Engineer: The target is the secreted protein NIS1 from Diaporthales, or possibly one domain of it: MRASSVLTASASLFSLAHARIFGVGVPSTIKPGDTFDLIIEAQNYIQPVTDVAIAVGYSLGGAPAADGLGIFLTAFDLVDESNVPVNYNKSVTLPATAHTGAATFTASLTTLYGARYEPTLVPFSISFTIGNETSTAYVYDGL

The starting binder is a nanobody: QVQLVESGGGLVQPGRSLRLSCAASGYIKRILDFAWYRQAPGKQRELVASITIHGSAEYADSVKGRFTISRDNGKNTVYLQMNSLKPEDTAVYYCNVNGKNYWGQGTQVTVSS

A model of the two together, with the target as the first chain:
Amino acid sequence: MRASSVLTASASLFSLAHARIFGVGVPSTIKPGDTFDLIIEAQNYIQPVTDVAIAVGYSLGGAPAADGLGIFLTAFDLVDESNVPVNYNKSVTLPATAHTGAATFTASLTTLYGARYEPTLVPFSISFTIGNETSTAYVYDGL
Amino acid sequence: QVQLVESGGGLVQPGRSLRLSCAASGYIKRILDFAWYRQAPGKQRELVASITIHGSAEYADSVKGRFTISRDNGKNTVYLQMNSLKPEDTAVYYCNVNGKNYWGQGTQVTVSS
């Protein structure tokens, strides 16, 4: 946690401006059982934002039901990363039992907008492939 | 895929008012925020005002108290009411959706006697 305190002091110099999450990214192909980085993209925004949490899942083929995430993968508390205009990563593991083929990665971001802390749900959806090797190439969805 | 059409600009005397409109059309997944920017000749485009989906607004110091941003979510339209106009408000005004790099033609506002 001391390294986080040093990074927080440095981020304070850069976080005089506000920021929000505008996108997410995953590898274009992910191998079952692999741990990969979820890229969370953040950029400057004129108002403060409290990013509360992001929950992520996947489905085989196309997107799941409109209000669903498909098969649950994991979730993250994001509060400490709020208002910093720097992309960051979260580690996610695709289950070893995942079936190969075309797939959709889903995310639901819960965030509080502005000085009034206005709760907002922001969905993301990314077509990707479950395959033999996890790619270095990424695919994204954003605002 | 998103198209932005600004309107309502013109030539006015100092101290007068104008109301700008911007309609967003095309495929729009969700408009979380609108913003107004302006660009005077030889200057960088600058943020003037923004408004969240919930109606909360923020303003640049140079326009605070004189300009009011508002939105009509049913029409995907943002407005800028500009009161007490000054010569330094002379610029092309652009609206923006979700901070994306999508820009319309803008609408010219000229404040001069």
């Amino acid at each position: 946690m001391r390294a986080s305190s040093v990074l927080t002091a440095s981020a304070s110099l850069f976080s005089l401006a506000h920021a929000r999450i505008f996108g997410v990214g995953v590898p274009s192909t992910i191998k079952p059982g692999d741990t990969f980085d979820l890229i969370i993209e953040a950029q400057n925004y004129i108002q403060p934002v409290t990013d509360v949490a992001i929950a992520v899942g996947y489905s085989l083929g196309g997107a799941p039901a409109a209000d669903g995430l498909g098969i649950f993968l994991t979730a993250f508390d994001l509060v400490d990363e709020s208002n910093v205009p720097v992309n960051y990563n979260k580690s996610v593991t695709l289950p070893a039992t995942a079936h190969t083929g075309a797939a959709t990665f889903t995310a639901s971001l819960t965030t509080l907008y502005g000085a009034r802390y206005e709760p907002t749900l922001v969905p993301f959806s990314i077509s990707f492939t479950i395959g033999n090797e996890t790619s270095t190439a990424y695919v994204y969805d954003g605002l | 895929q998103v198209q932005l059409v600004e309107s309502g600009g013109g030539l006015v005397q100092p101290g007068r008012s104008l109301r700008l409109s911007c309609a967003a059309s095309g495929y729009i997944k969700r408009i979380l925020d609108f913003a107004w920017y302006r660009q005077a000749p030889g200057k960088q485009r600058e943020l003037v005002a923004s408004i969240t989906i919930h109606g909360s607004a923020e303003y640049a110091d140079s326009v605070k108290g004189r300009f009011t941003i508002s939105r009509d979510n049913g029409k995907n339209t943002v407005y800028l009411q500009m009161n007490s106009l000054k010569p330094e408000d002379t610029a092309v005004y652009y609206c923006n959706v979700n901070g994306k790099n999508y820009w319309g033609q803008g609408t010219q506002v000229t404040v001069s006697s």

With residues numbered sequentially along each chain rather than by an antibody scheme, how does it sit on the target?

Analyst: It has no reliable placement, so its starting contacts are unknown. All the structures here, and the direction of every shift in binding, are computed predictions that no measurement has confirmed.

Engineer: The first candidate changes Arg30 to Tyr and Asp33 to Leu, both in the binder's CDR1. What happens?

Analyst: Predicted binding is reduced, and the starting design remains the baseline. Two charged side chains give way to more hydrophobic ones, but neither design has a dependable pose, so contacts cannot explain the loss.

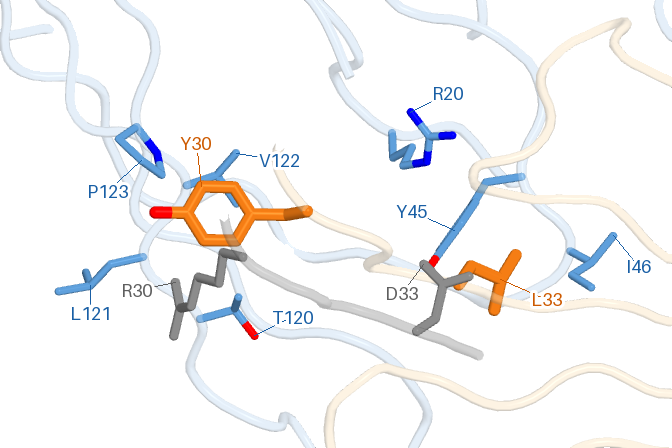
Arg30 to Tyr and Asp33 to Leu near target Arg20, Tyr45 and Val122, with old side chains gray, new ones orange and target residues blue. These views use one predicted model apiece and draw its polar contacts as dashes; the description keeps to bonds found in a majority of the models.

Engineer: What about Asp33 to Glu, together with Glu58 to Asp in CDR2?

Analyst: That pair underperforms in silico and is dropped. Both charges are preserved, with one side chain lengthened and the other shortened. The placement stays uncertain, and the two effects cannot be separated.

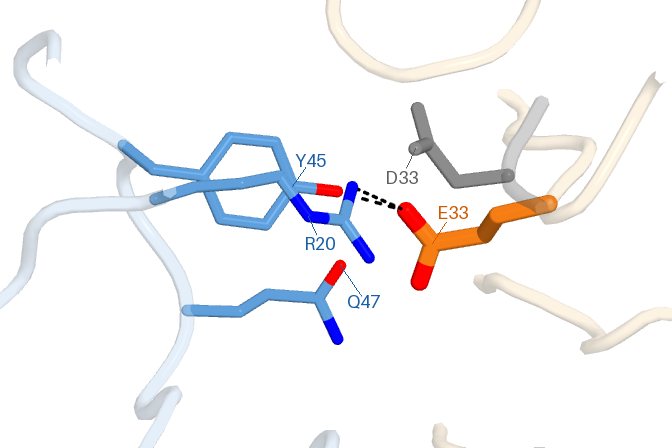
Asp33 to Glu, with target Arg20, Tyr45 and Gln47.

Engineer: And Glu58 to Val by itself?

Analyst: Predicted binding is improved, making this the new baseline. The nanobody now takes a defined pose, with Val58 resting against Gln47 in a target loop. A compact, nonpolar side chain plausibly suits that spot better than a carboxylate, which is costly to remove from water.

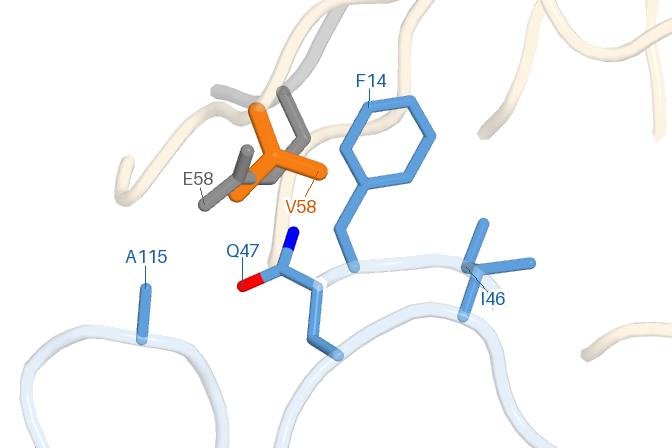
Glu58 to Val, with target Ile46 and Gln47.

Engineer: Keeping Val58, what does Ser56 to Arg do in the same loop?

Analyst: It is predicted to destabilize the complex, so serine stays. Ser56 has a backbone hydrogen bond with target Gln47 and lies against target Arg116. With arginine, the pose becomes uncertain. Crowding or repulsion between the two arginines could be responsible.

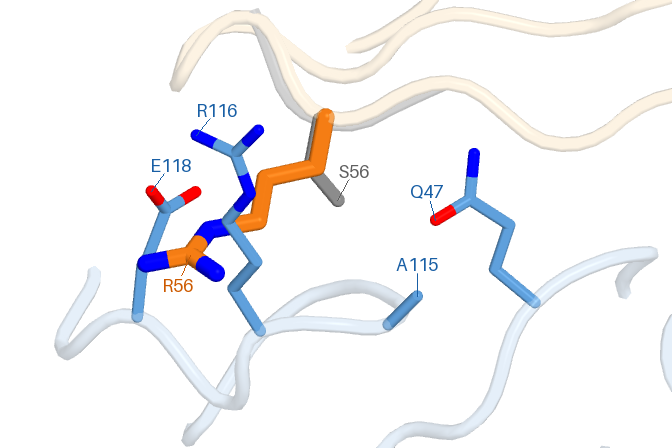
Ser56 to Arg, laid onto the earlier design's pose, with target Gln47, Arg116 and Glu118.

Engineer: How does Ser56 to His compare with the baseline?

Analyst: It is also computed to be unfavorable and is discarded. The arrangement against target Gln47 and Arg116 again gives way to an unresolved pose. Histidine is mostly neutral, so bulk is a likelier common explanation than charge.

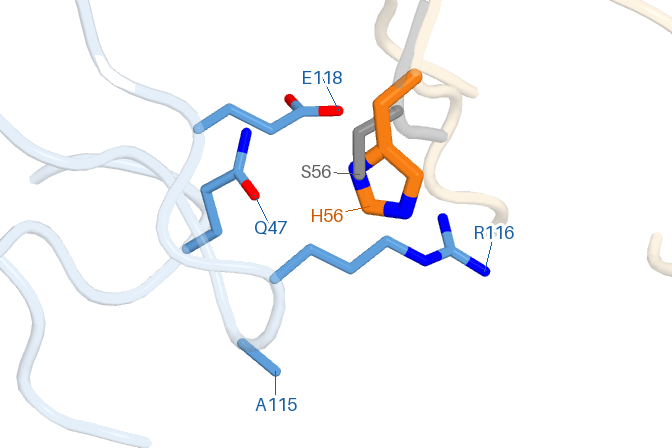
Ser56 to His, with target Gln47, Ala115 and Arg116.

Engineer: Further along CDR2, what about Tyr59 to Ile?

Analyst: Predicted binding is essentially unchanged, and the baseline keeps tyrosine. Neither residue touches the target consistently, which may be why trading a ring for a branched chain matters little.

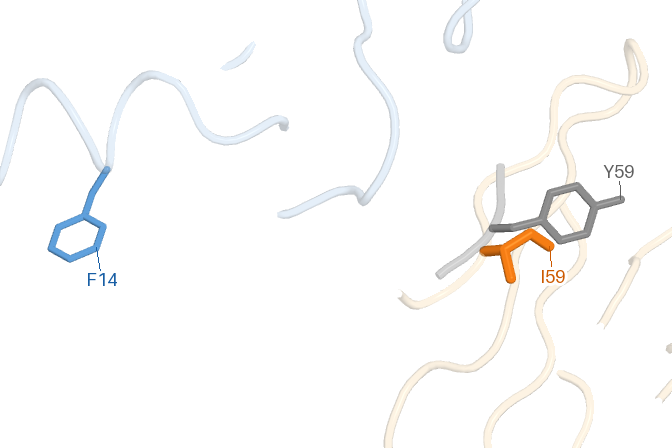
Tyr59 to Ile, with target Phe14.

Engineer: Suppose CDR2 takes His54 to Tyr, Val58 to Tyr and Tyr59 to Trp together.

Analyst: That candidate underperforms in silico and is set aside. In the baseline, His54 lies against target Glu118 and hydrogen-bonds to target Thr120, Val58 meets target Gln47, and Tyr59 has no lasting partner. With three larger aromatics, no clear pose emerges. The loop may be overcrowded, but no single change can be blamed.

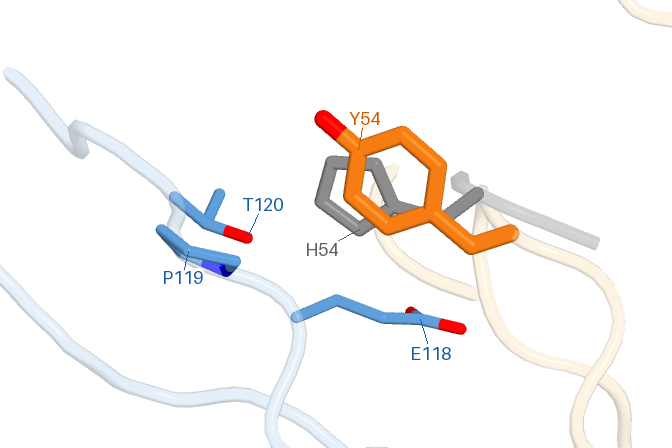
His54 to Tyr, with target Glu118, Pro119 and Thr120.

Engineer: In CDR3, what comes of Lys100 to Arg?

Analyst: Predicted binding stays about the same, so lysine is retained. Either residue rests on target Leu143 and hydrogen-bonds to its backbone. Both offer a long aliphatic stem ending in a positive hydrogen-bond donor, which seems to make them interchangeable here.

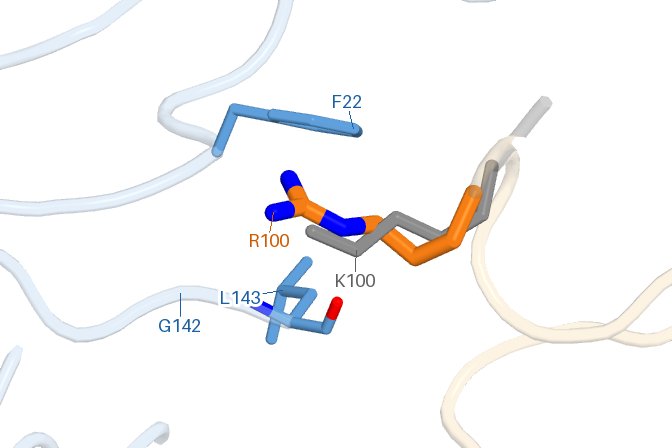
Lys100 to Arg, with target Phe22, Gly142 and Leu143.

Engineer: And Ser56 to Pro in CDR2, with Asn98 to Asp in CDR3?

Analyst: Predicted binding is greatly reduced, and neither is kept. Ser56 has its backbone bond with target Gln47, while Asn98 has one with target Arg20 and also touches target Leu143. The candidate cannot be placed reliably. Proline removes a backbone donor and restricts the loop, and aspartate adds a charge near a leucine, so either could be disruptive.

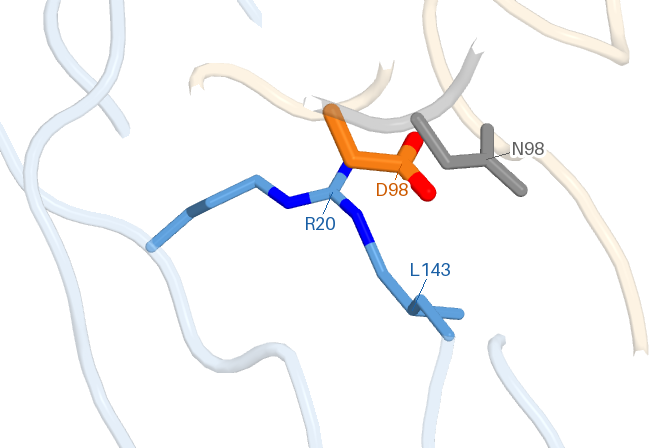
Asn98 to Asp, with target Arg20 and Leu143.

Engineer: What does Ile51 to Asn do in CDR2?

Analyst: It is computed to be unfavorable, leaving the baseline as it is. Ile51 only grazes target Gln47, yet the pose becomes uncertain with asparagine. So faint a contact hardly explains that. Isoleucine may instead support the loop through hydrophobic packing within the nanobody.

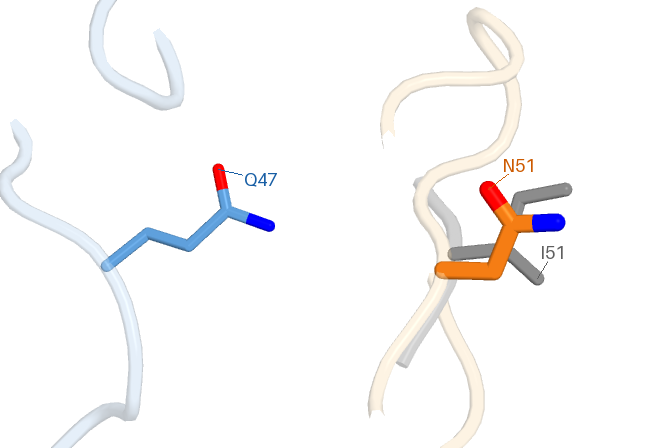
Ile51 to Asn, with target Gln47.

Engineer: Take one change in each CDR: Phe34 to Tyr, Val58 to Ile and Lys100 to Arg.

Analyst: The combination is computed to be roughly neutral and is not carried forward. Position 34 has no persistent target contact either way. Ile58 reaches target Ile46 as well as Gln47, and Arg100 adds target Phe22 while keeping its hold on Leu143. Extra contacts do not necessarily mean better predicted binding.

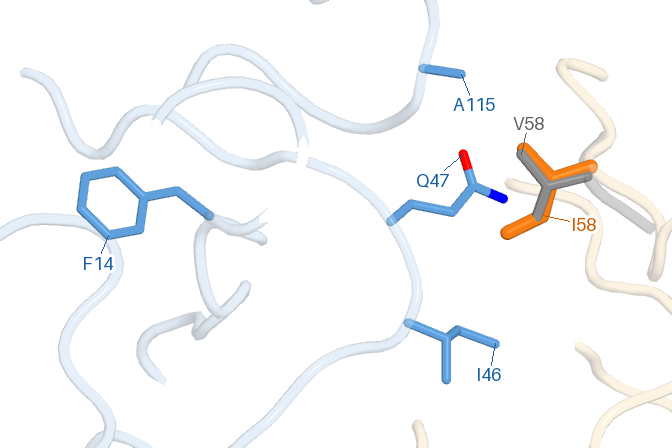
Val58 to Ile, with target Ile46 and Gln47.

Engineer: How about Arg30 to Phe in CDR1, with Gly99 to Leu in CDR3?

Analyst: This pair is predicted to stabilize the complex, and both join Val58 in the baseline. Arg30's hydrogen bond to the backbone of target Leu121 is exchanged for Phe30 packing against target Val122 and Pro123. Gly99 only brushes target Arg20 and Gln43, whereas Leu99 settles against target Tyr45. Elsewhere, binder Asp33 gains contact with target Tyr113, and binder Ser50 loses target Ile46.

Covering nonpolar surface probably helps, though neither change can take the credit alone. The earlier Tyr30 came with Leu33 and without Val58, so its result does not rule out a ring here.

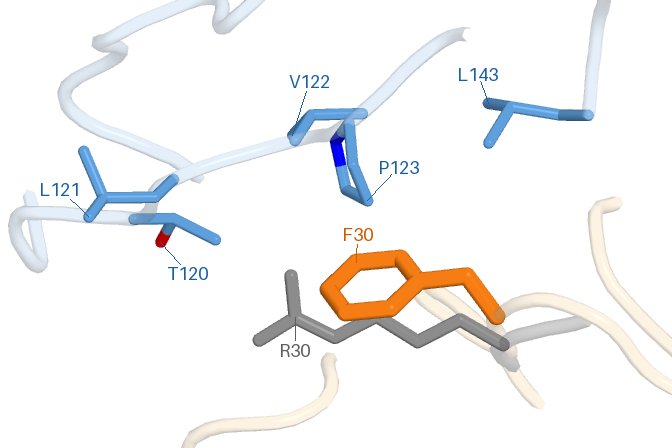
Arg30 to Phe, with target Leu121, Val122 and Pro123.

Engineer: From there, what follows from Lys29 to Arg and Leu32 to Val in CDR1, plus Asn98 to Met in CDR3?

Analyst: The candidate underperforms by a wide margin in silico, so the baseline stands. Lys29 forms a salt bridge with target Asp141, Leu32 nestles among target Tyr113, Val122 and Leu143, and Asn98 engages target Arg20 and Leu143. After the changes, there is no trustworthy pose. Valine may fall short of that hydrophobic patch, or the longer arginine and methionine may fit poorly, but their effects are not isolated.

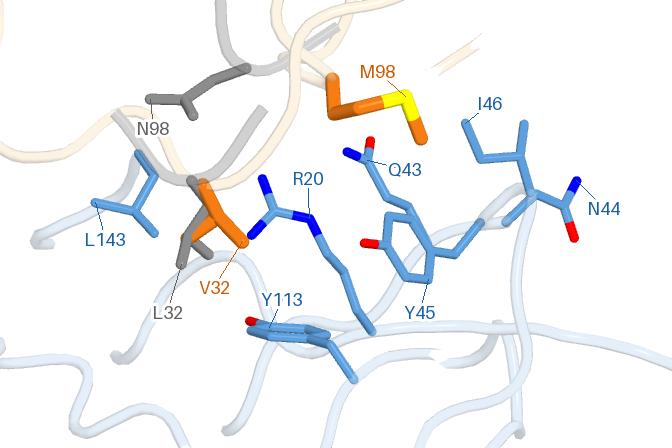
Leu32 to Val and Asn98 to Met, with target Arg20, Tyr45, Tyr113 and Leu143.

Engineer: What about Phe34 to Met, His54 to Tyr and Asn101 to Asp, again one per CDR?

Analyst: This candidate outperforms the baseline in silico and replaces it. Tyr54 gives up histidine's hydrogen bond to target Thr120 and lies against both that residue and target Glu118. Binder positions 34 and 101 have no consistent target contact before or after. The broader ring may cover this strand better, although the other changes could act indirectly. Tyr54 also appeared in the unfavorable aromatic trio, so its context evidently matters.

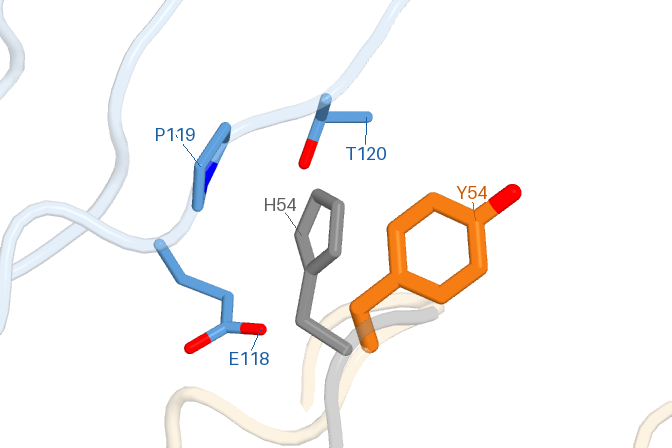
His54 to Tyr, with target Glu118, Pro119 and Thr120.

Engineer: Next door in CDR2, what does Gly55 to Glu do?

Analyst: Predicted binding is sharply reduced, and glycine stays. A glancing contact with target Arg116 becomes an equally faint one with target Glu118, which says little about so large a loss. The turn may need glycine's backbone freedom, or the two glutamates may repel.

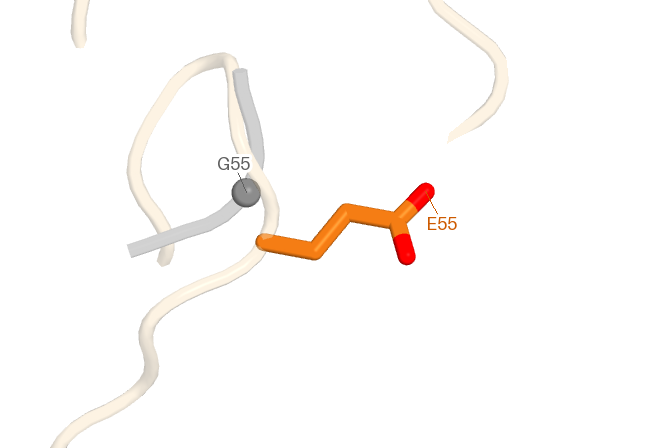
Gly55 to Glu, with no target residue close enough to be drawn.

Engineer: And Asp33 to Trp in CDR1, Ile53 to Thr in CDR2 and Lys100 to Met in CDR3?

Analyst: Together they are computed to be strongly unfavorable, and none is adopted. In the baseline, Asp33 forms a salt bridge with target Arg20 and both hydrogen-bonds to and rests against target Tyr45. Ile53 just skims target Thr120, and Lys100 bonds to the backbone of target Leu143. The candidate has no settled placement. Tryptophan cannot make that salt bridge and methionine lacks lysine's donor, so lost polar pairing is a plausible cause.

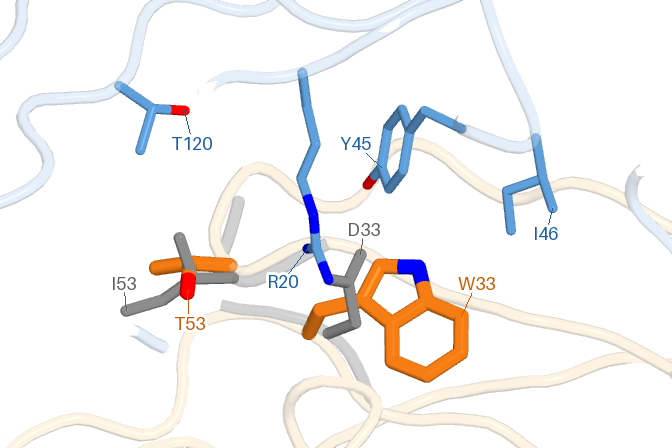
Asp33 to Trp and Ile53 to Thr, laid onto the earlier design's pose, with target Arg20, Tyr45 and Thr120.

Engineer: Which design comes out best overall?

Analyst: The one carrying Arg30 to Phe, Phe34 to Met, His54 to Tyr, Glu58 to Val, Gly99 to Leu and Asn101 to Asp. Its predicted binding is greatly improved over the start, and its interface is modelled with moderate confidence.

Its sequence is: QVQLVESGGGLVQPGRSLRLSCAASGYIKFILDMAWYRQAPGKQRELVASITIYGSAVYADSVKGRFTISRDNGKNTVYLQMNSLKPEDTAVYYCNVNLKDYWGQGTQVTVSS

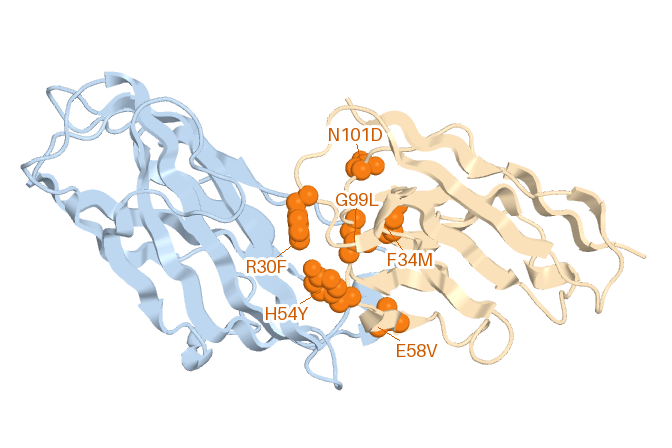
The whole final complex, with the target pale blue, the binder pale orange and side chains that differ from the start as orange spheres.

Engineer: So what does this target want from a binder?

Analyst: The predictions favor nonpolar and aromatic packing at several patches. Binder Val58, Leu99 and framework Leu47 cover the target loop from Tyr45 to Gln47, and a compact hydrophobe at 58 is the only gain shown by a single change. Binder Phe30 covers target Val122 and Pro123, Leu32 meets target Tyr113 and Leu143, Thr52 also touches Tyr113, and Tyr54 lies along target Glu118 and Thr120.

They also favor keeping the binder's polar partners: positive Lys29 for target Asp141, acidic Asp33 for target Arg20 and Tyr45, small Ser56 for target Gln47, Asn98 for target Arg20 and Leu143, and lysine or arginine at 100 for that leucine's backbone.

In the binder, they disfavor bulk at 56, glutamate at 55 or 58, and asparagine in place of Ile51. Replacing Lys29, Leu32, Asp33 or Asn98, or enlarging several CDR2 residues at once, also looks risky, though that evidence comes only from combined changes.